The target is an acetyltransferase from Prevotella bivia: MITLRYTVDEASLLQVKKYICKVSNDFNPPFIEEVKDLDMYLDKICSKAKRFEVWLDNILIGLMFAYLNEELSQIYIPFISVDRDYRKRGIARALLDQLKFFKGYSFIRLEVIKNNEALFFYRKYGFVIEENRNNKYLMKYSI

The starting design is a 68-residue minibinder: MNYSPEEAISFLFSLVANGKKVDPSYLSDYAFNYFLAIAKQHPEIVKEFEKEHPEEAKAFKKELKKRQ

Computed backbone of the complex, before any changes:
């Protein structure tokens, strides 16, 4: 039985960077191509977002960033990824479920590219399409 | 939510730790009720985690008293 360890804000910037570089190569186009300076991007997001990590034997296998905005009663997810070798095991669901434990939030929001298989995962989880944004959907989950 | 008792208790302690800052005050009442139910049914798992995470367990118990 695989035992996973879930943590919050424990990964170093180096561990986060290594993970993002690893999983970016699994996608077409790589997420990294959307940023000019990965180090600057990571410095910003890690200073402003809460990080949710998933570990197997001290190896990072899942990562989610979340902006917790009390004024909007919103949690916004700019990034969520599970290592392709560990998908279909409920890890992404577990990452999302942790957000429901935070006091003071009514909605979780994210964007997903149209025709991405992740769209079906989010709909099955309970997200609905809130807005159509050209090549993306803004999706909302009501807590 | 369908987690093993070990997973659920791990979620609790990771959330209470809030990174390296032990702060359970941001947890919802739903979270406290959910984890209390799991802890009641699985005291041996909780006992093991409390040994490994004593500051988190202490903080959770203190916050629980504040909310009662």
């Amino acid at each position: 039985m695989i035992t996973l360890r879930y943590t919050v804000d424990e990964a170093s910037l180096l561990q986060v960077k290594k993970y993002i570089c690893k999983v970016s190569n699994d996608f077409n186009p790589p997420f990294i191509e959307e940023v000019k300076d990965l180090d600057m991007y990571l410095d910003k997001i890690c200073s402003k977002a809460k990080r949710f990590e998933v570990w197997l034997d001290n190896i990072l296998i899942g990562l989610m960033f979340a902006y917790l905005n009390e004024e909007l009663s919103q949690i916004y997810i700019p990034f969520i990824s599970v290592d392709r070798d560990y998908r279909k095991r409920g890890i992404a669901r577990a990452l999302l479920d942790q957000l429901k434990f935070f006091k003071g939030y009514s909605f979780i929001r994210l964007e997903v590219i149209k025709n991405n298989e992740a769209l079906f995962f989010y709909r099955k989880y309970g997200f609905v399409i809130e807005e159509n944004r050209n090549n993306k959907y803004l999706m909302k989950y009501s807590i | 939510m369908n987690y093993s008792p070990e997973e659920a208790i791990s979620f609790l302690f990771s959330l209470v730790a809030n990174g390296k800052k032990v702060d359970p005050s941001y947890l919802s009442d739903y979270a406290f009720n959910y984890f209390l139910a799991i802890a009641k049914q699985h005291p041996e798992i909780v006992k093991e985690f409390e040994k490994e995470h004593p500051e988190e367990a202490k903080a959770f118990k203190k916050e629980l008293k504040k909310r009662q």

The site combines a target helix bearing A94, Q98, K100 and F101, the following loop with F102 and K103, and a strand containing Y6, T7 and V8. The binder starts with its first two helices gathered around target F101, while the loop between them makes backbone hydrogen bonds to the site. All structures and binding effects here are model predictions, so experiments might show something different.

Would you expect L27I to improve, impair or maintain binding? It is predicted to impair it. Binder L27, in the connecting loop, only grazes target F101 and K103, yet the mutant cannot be placed reliably. Isoleucine branches closer to the backbone, which may disturb the loop.

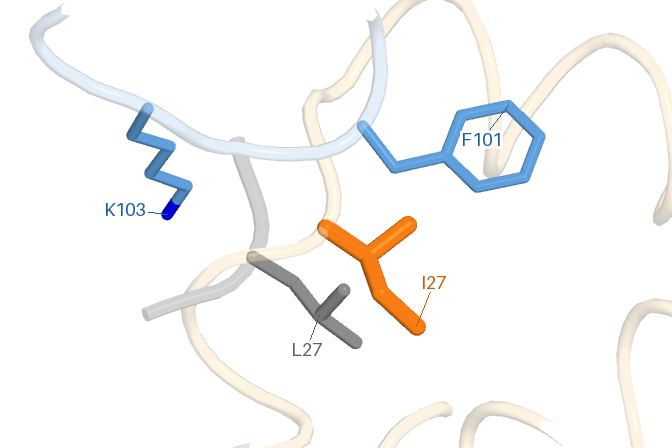
L27I beside target F101 and K103, with the old side chain gray, the new one orange and target residues blue. The close-ups each come from a single predicted structure, whose polar contacts are dashed; the discussion ignores those that don't recur across predictions.

True or false: Y3M with A31T would outperform the current lead? False, it is expected to underperform. Binder Y3 rests on target A94, and binder A31 on target F101. The mutant has no dependable pose, and neither edit can be blamed alone.

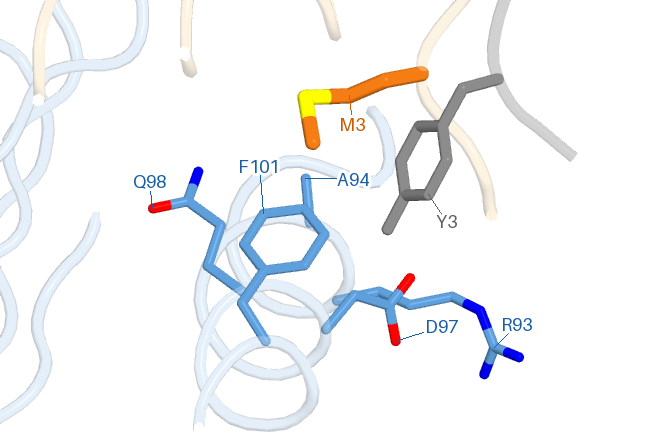
Y3M near target A94, D97 and Q98.

What is F11L likely to do to binding? Diminish it, the model predicts. Binder F11, in the first helix, lies against target Y6, Q98 and F101. Leucine leaves the pose uncertain, perhaps because it cannot cover as much surface as the ring.

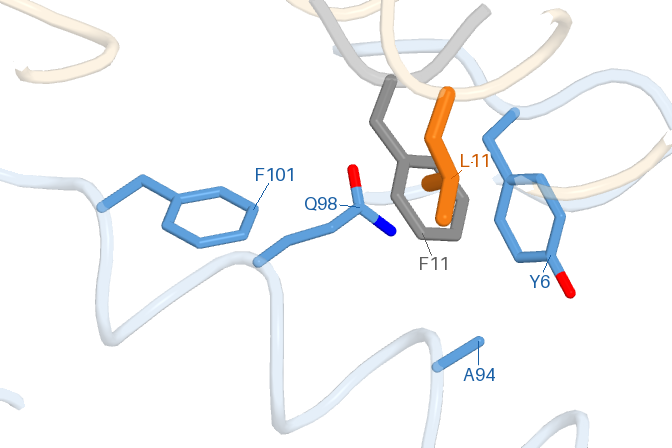
F11L among target Y6, Q98 and F101.

Does L15N improve, impair or maintain binding? Predicted binding suffers. Binder L15, a helical turn further along, meets target F101 and F102, whereas the mutant finds no convincing position. A polar amide is probably a poor partner for those greasy rings.

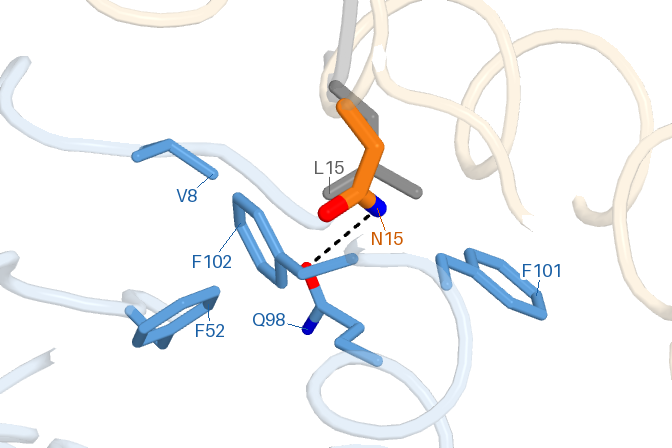
L15N beside target F101 and F102.

Would Y26N beat the current lead? No, it is predicted to fall short. Binder Y26, in the loop, leans on target F102 and shares a backbone hydrogen bond with target K103. With asparagine the pose is unclear; its short amide might favor a different loop shape.

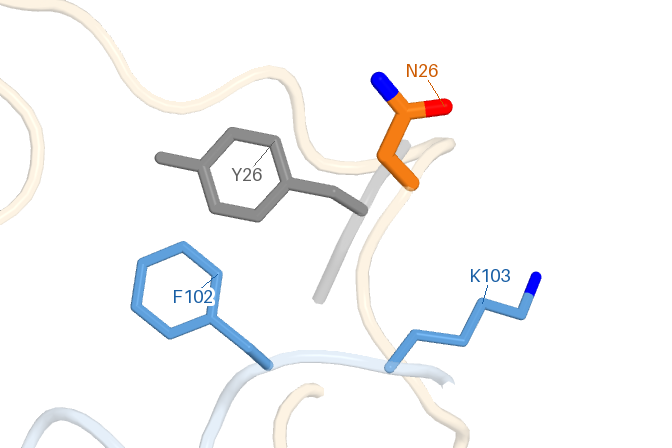
Y26N laid onto the earlier design's pose, near target F102 and K103.

What is Y26Q likely to do? Enhance predicted binding, and it becomes the current lead. Glutamine gives up packing on target F102 but keeps the backbone bond to K103, so the ring appears dispensable. Elsewhere, binder F11 and S14 gain contact with target V8, while binder N18 loses its hydrogen bond to target K50.

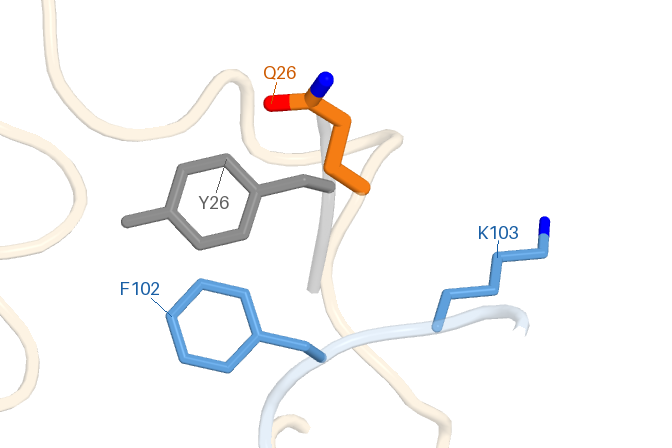
Y26Q near target F102 and K103.

Does N18I improve, impair or maintain binding? It greatly improves modelled binding and is kept. Binder N18, in the first helix, only brushes target E10, but isoleucine nestles against target Q98, F101 and F102. The pose shifts: binder F13 reaches target Y6, binder S14 meets target Q98 and F101, and binder Y3 leaves target Y6 and A94. Burying a hydrophobic side chain against the phenylalanines plausibly drives the gain.

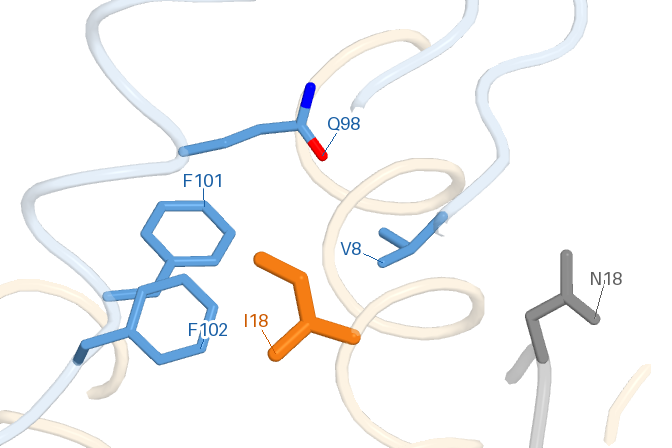
N18I among target Q98, F101 and F102, with the old binder laid onto the new pose.

True or false: A31Q would outperform the current lead? False, it is predicted to do far worse. Binder A31, in the second helix, sits against target F101, and glutamine yields no reliable pose. There may be room for little more than a methyl group.

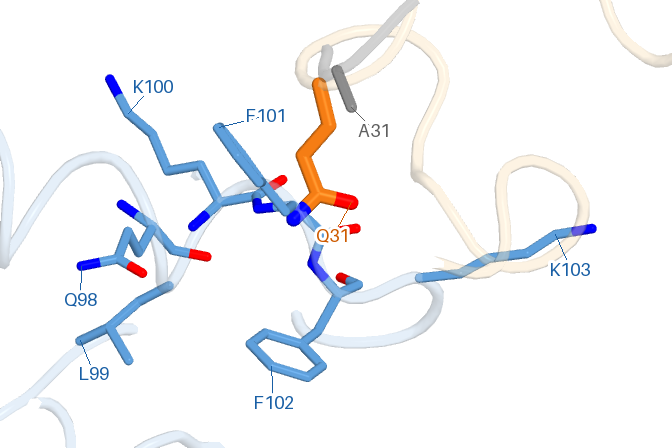
A31Q laid onto the earlier design's pose, near target K100, F101 and F102.

How is S14A likely to affect binding? The prediction is weaker binding. Binder S14, in the first helix, touches target Q98 and F101, but alanine keeps only Q98. Binder F13 also loses target Y6, so thinner packing may be the cause.

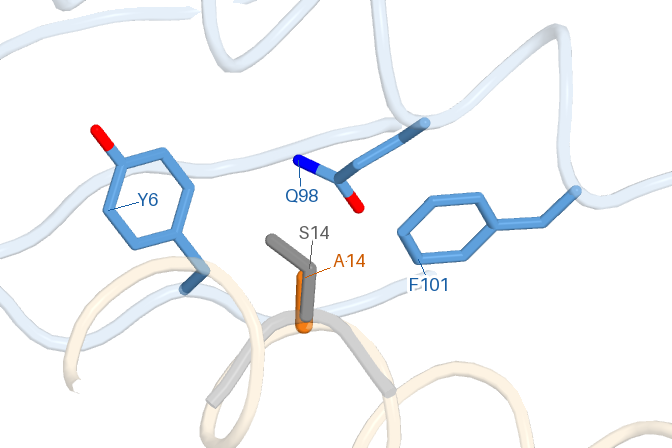
S14A beside target Y6, Q98 and F101.

Do L15V and V22M together improve, impair or maintain binding? They sharply impair predicted binding. In the binder's loop, M22 packs against target F102, which V22 only skims. But the shorter V15 nearly loses target F101, binder F13 loses target Y6, and binder I18 loses target Q98. The losses may outweigh the gain, though the edits' effects cannot be separated.

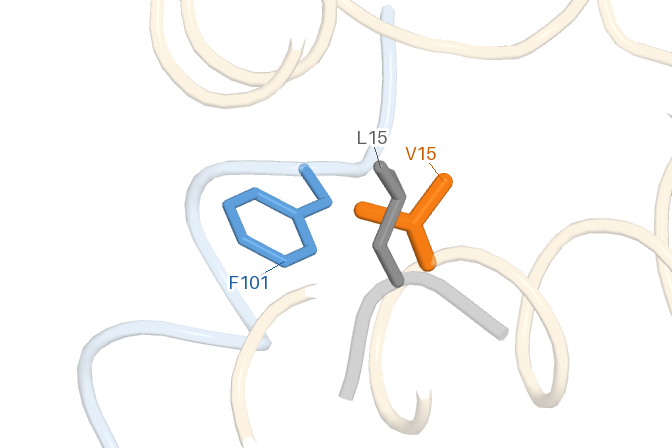
L15V beside target F101.

Would S14Q beat the current lead? Yes, it is predicted to bind better, and it carries forward. Where serine touches target Q98 and F101, glutamine spans target Y6, A94 and Q98. Its extra length seems to bridge the target's strand and helix.

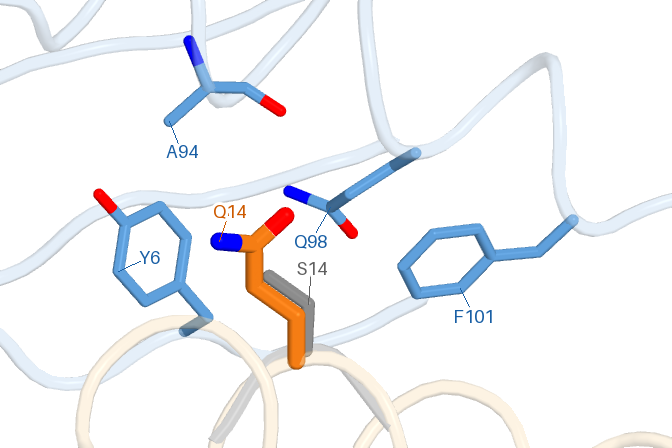
S14Q among target Y6, A94, Q98 and F101.

What is Y30F likely to do to binding? Little, by prediction, so the lead stays. Either ring at this position in the binder's second helix lies against target K100 and F101, suggesting that the hydroxyl adds little.

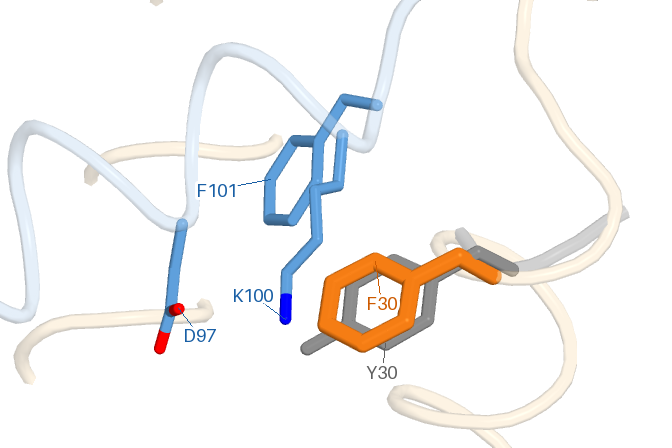
Y30F near target D97, K100 and F101.

Does L27N improve, impair or maintain binding? Modelled binding falls steeply. In the current lead, binder L27 packs against target F101, while asparagine hardly reaches F101 or K103. Losing hydrophobic support for the loop may matter too.

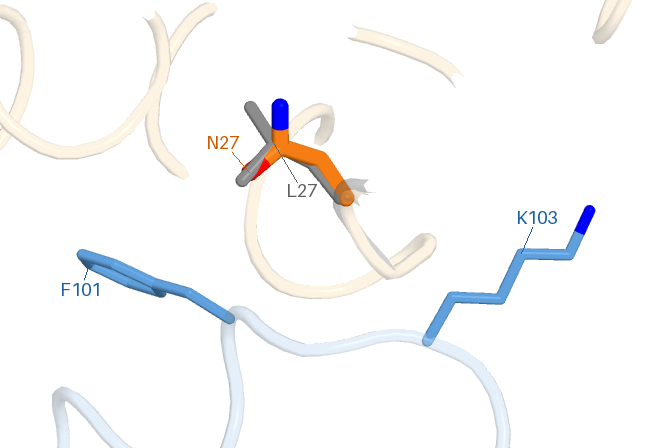
L27N beside target F101 and K103.

True or false: F13S would outperform the current lead? True, it is expected to bind better, and it takes the lead. Binder F13, in the first helix, rests on target T3, whereas serine merely skirts target L4, R5 and Y6. The contacts do not explain the gain.

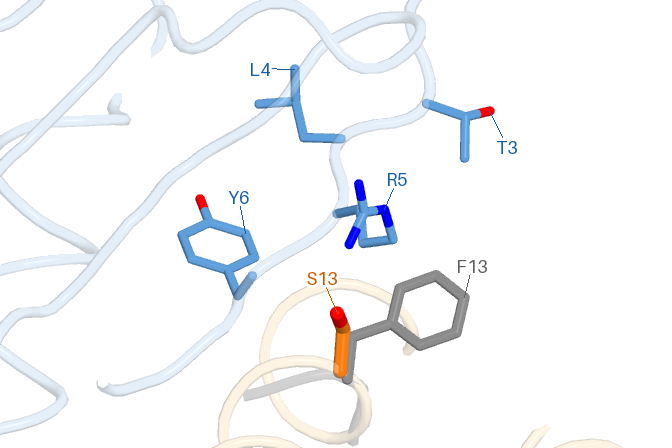
F13S alongside target T3, L4, R5 and Y6.

What are S10T and A57F likely to do together? Enhance predicted binding, and both are kept. In the first helix, binder S10 scarcely meets target Y6 and A94, while threonine, with its added methyl, packs against Y6. Position 57, in the binder's fourth helix, makes no lasting target contact either way. Binder Q14 trades packing on target A94 for a hydrogen bond to its backbone, and binder A17 and L27 loosen from target Y6 and F101, respectively. Neither edit can claim the credit alone.

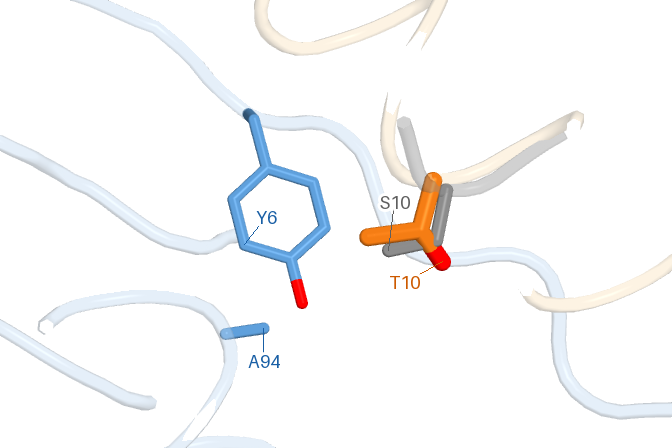
S10T near target Y6 and A94.

Would you expect L27D to improve, impair or maintain binding? It is predicted to impair it severely. Both residues only graze target F101 and K103. Binder V22 loses target F102, although binder Q14 and L15 gain contact with target F101. These changes hardly explain the drop; perhaps a charge unsettles the loop.

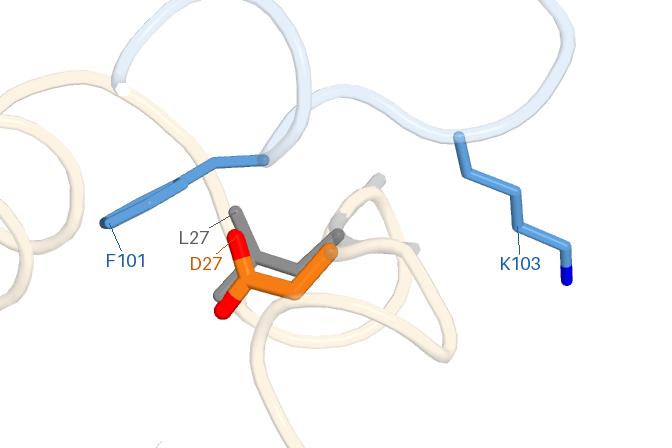
L27D beside target F101 and K103.

Would A17G beat the current lead? No, the prediction is a tie, and alanine stays. Glycine gives up this first-helix position's packing on target T7. New hydrogen bonds from binder S13 and K21 to the backbone of target Y6 and V8 may compensate.

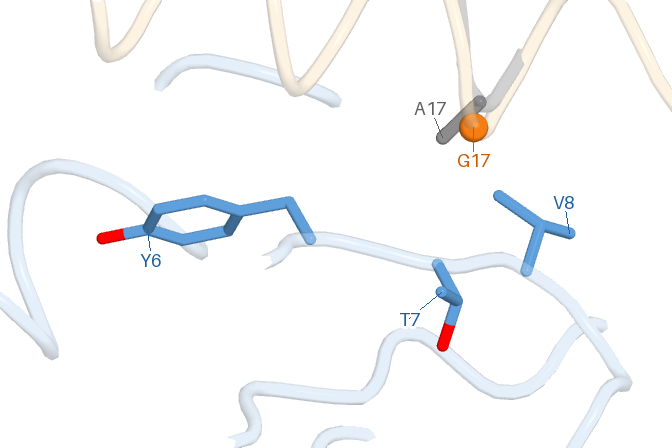
A17G alongside target Y6, T7 and V8.

What is I18V likely to do to binding? The predicted effect is negligible, so isoleucine remains. Valine also meets target Q98, F101 and F102, apparently filling the same hydrophobic role. Binder Q14 gains hydrogen bonds to target Q98, while binder V22 loses target F102.

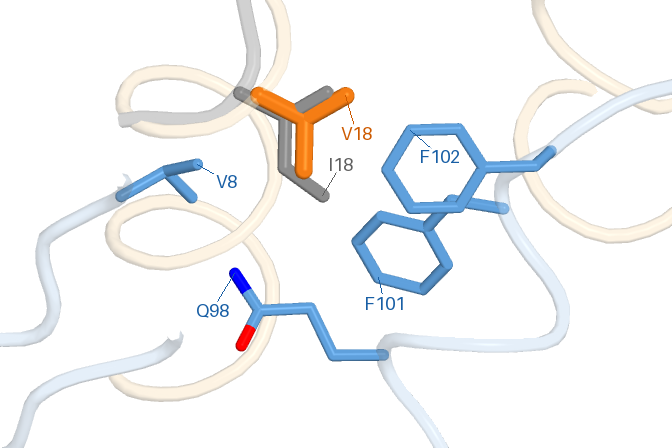
I18V among target V8, Q98, F101 and F102.

The best design carries S10T, F13S, S14Q, N18I, Y26Q and A57F. It has a confidently modelled interface and is predicted to bind far better than the start.

Its sequence is: MNYSPEEAITFLSQLVAIGKKVDPSQLSDYAFNYFLAIAKQHPEIVKEFEKEHPEEFKAFKKELKKRQ

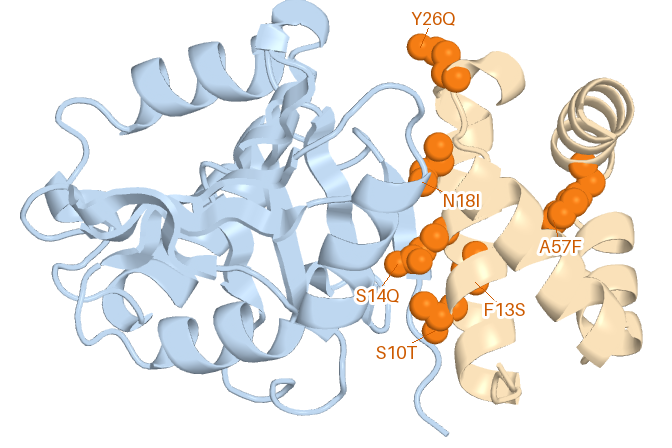
The final complex, with the target pale blue, the binder pale orange and side chains that differ from the start as orange spheres.

The predictions favor a binder that surrounds target F101 and F102 with well-fitted hydrophobic groups. Binder position 18 brings the largest gain, with isoleucine and valine serving about equally. Phenylalanine is preferred to leucine at 11, leucine suits 15, either tyrosine or phenylalanine works at 30, and 31 is best left small. Toward target Y6, A94 and Q98, glutamine at binder position 14 beats serine and alanine. Serine is favored over phenylalanine at 13, while T10 is supported only together with F57.

In the binder's loop, the favored design has Q26 and S28 hydrogen bonding to the target's backbone, and leucine at 27 despite its light contact. The predictions argue against isoleucine and especially asparagine or aspartate at 27, asparagine at 15 or 26, and a side chain as large as glutamine at 31.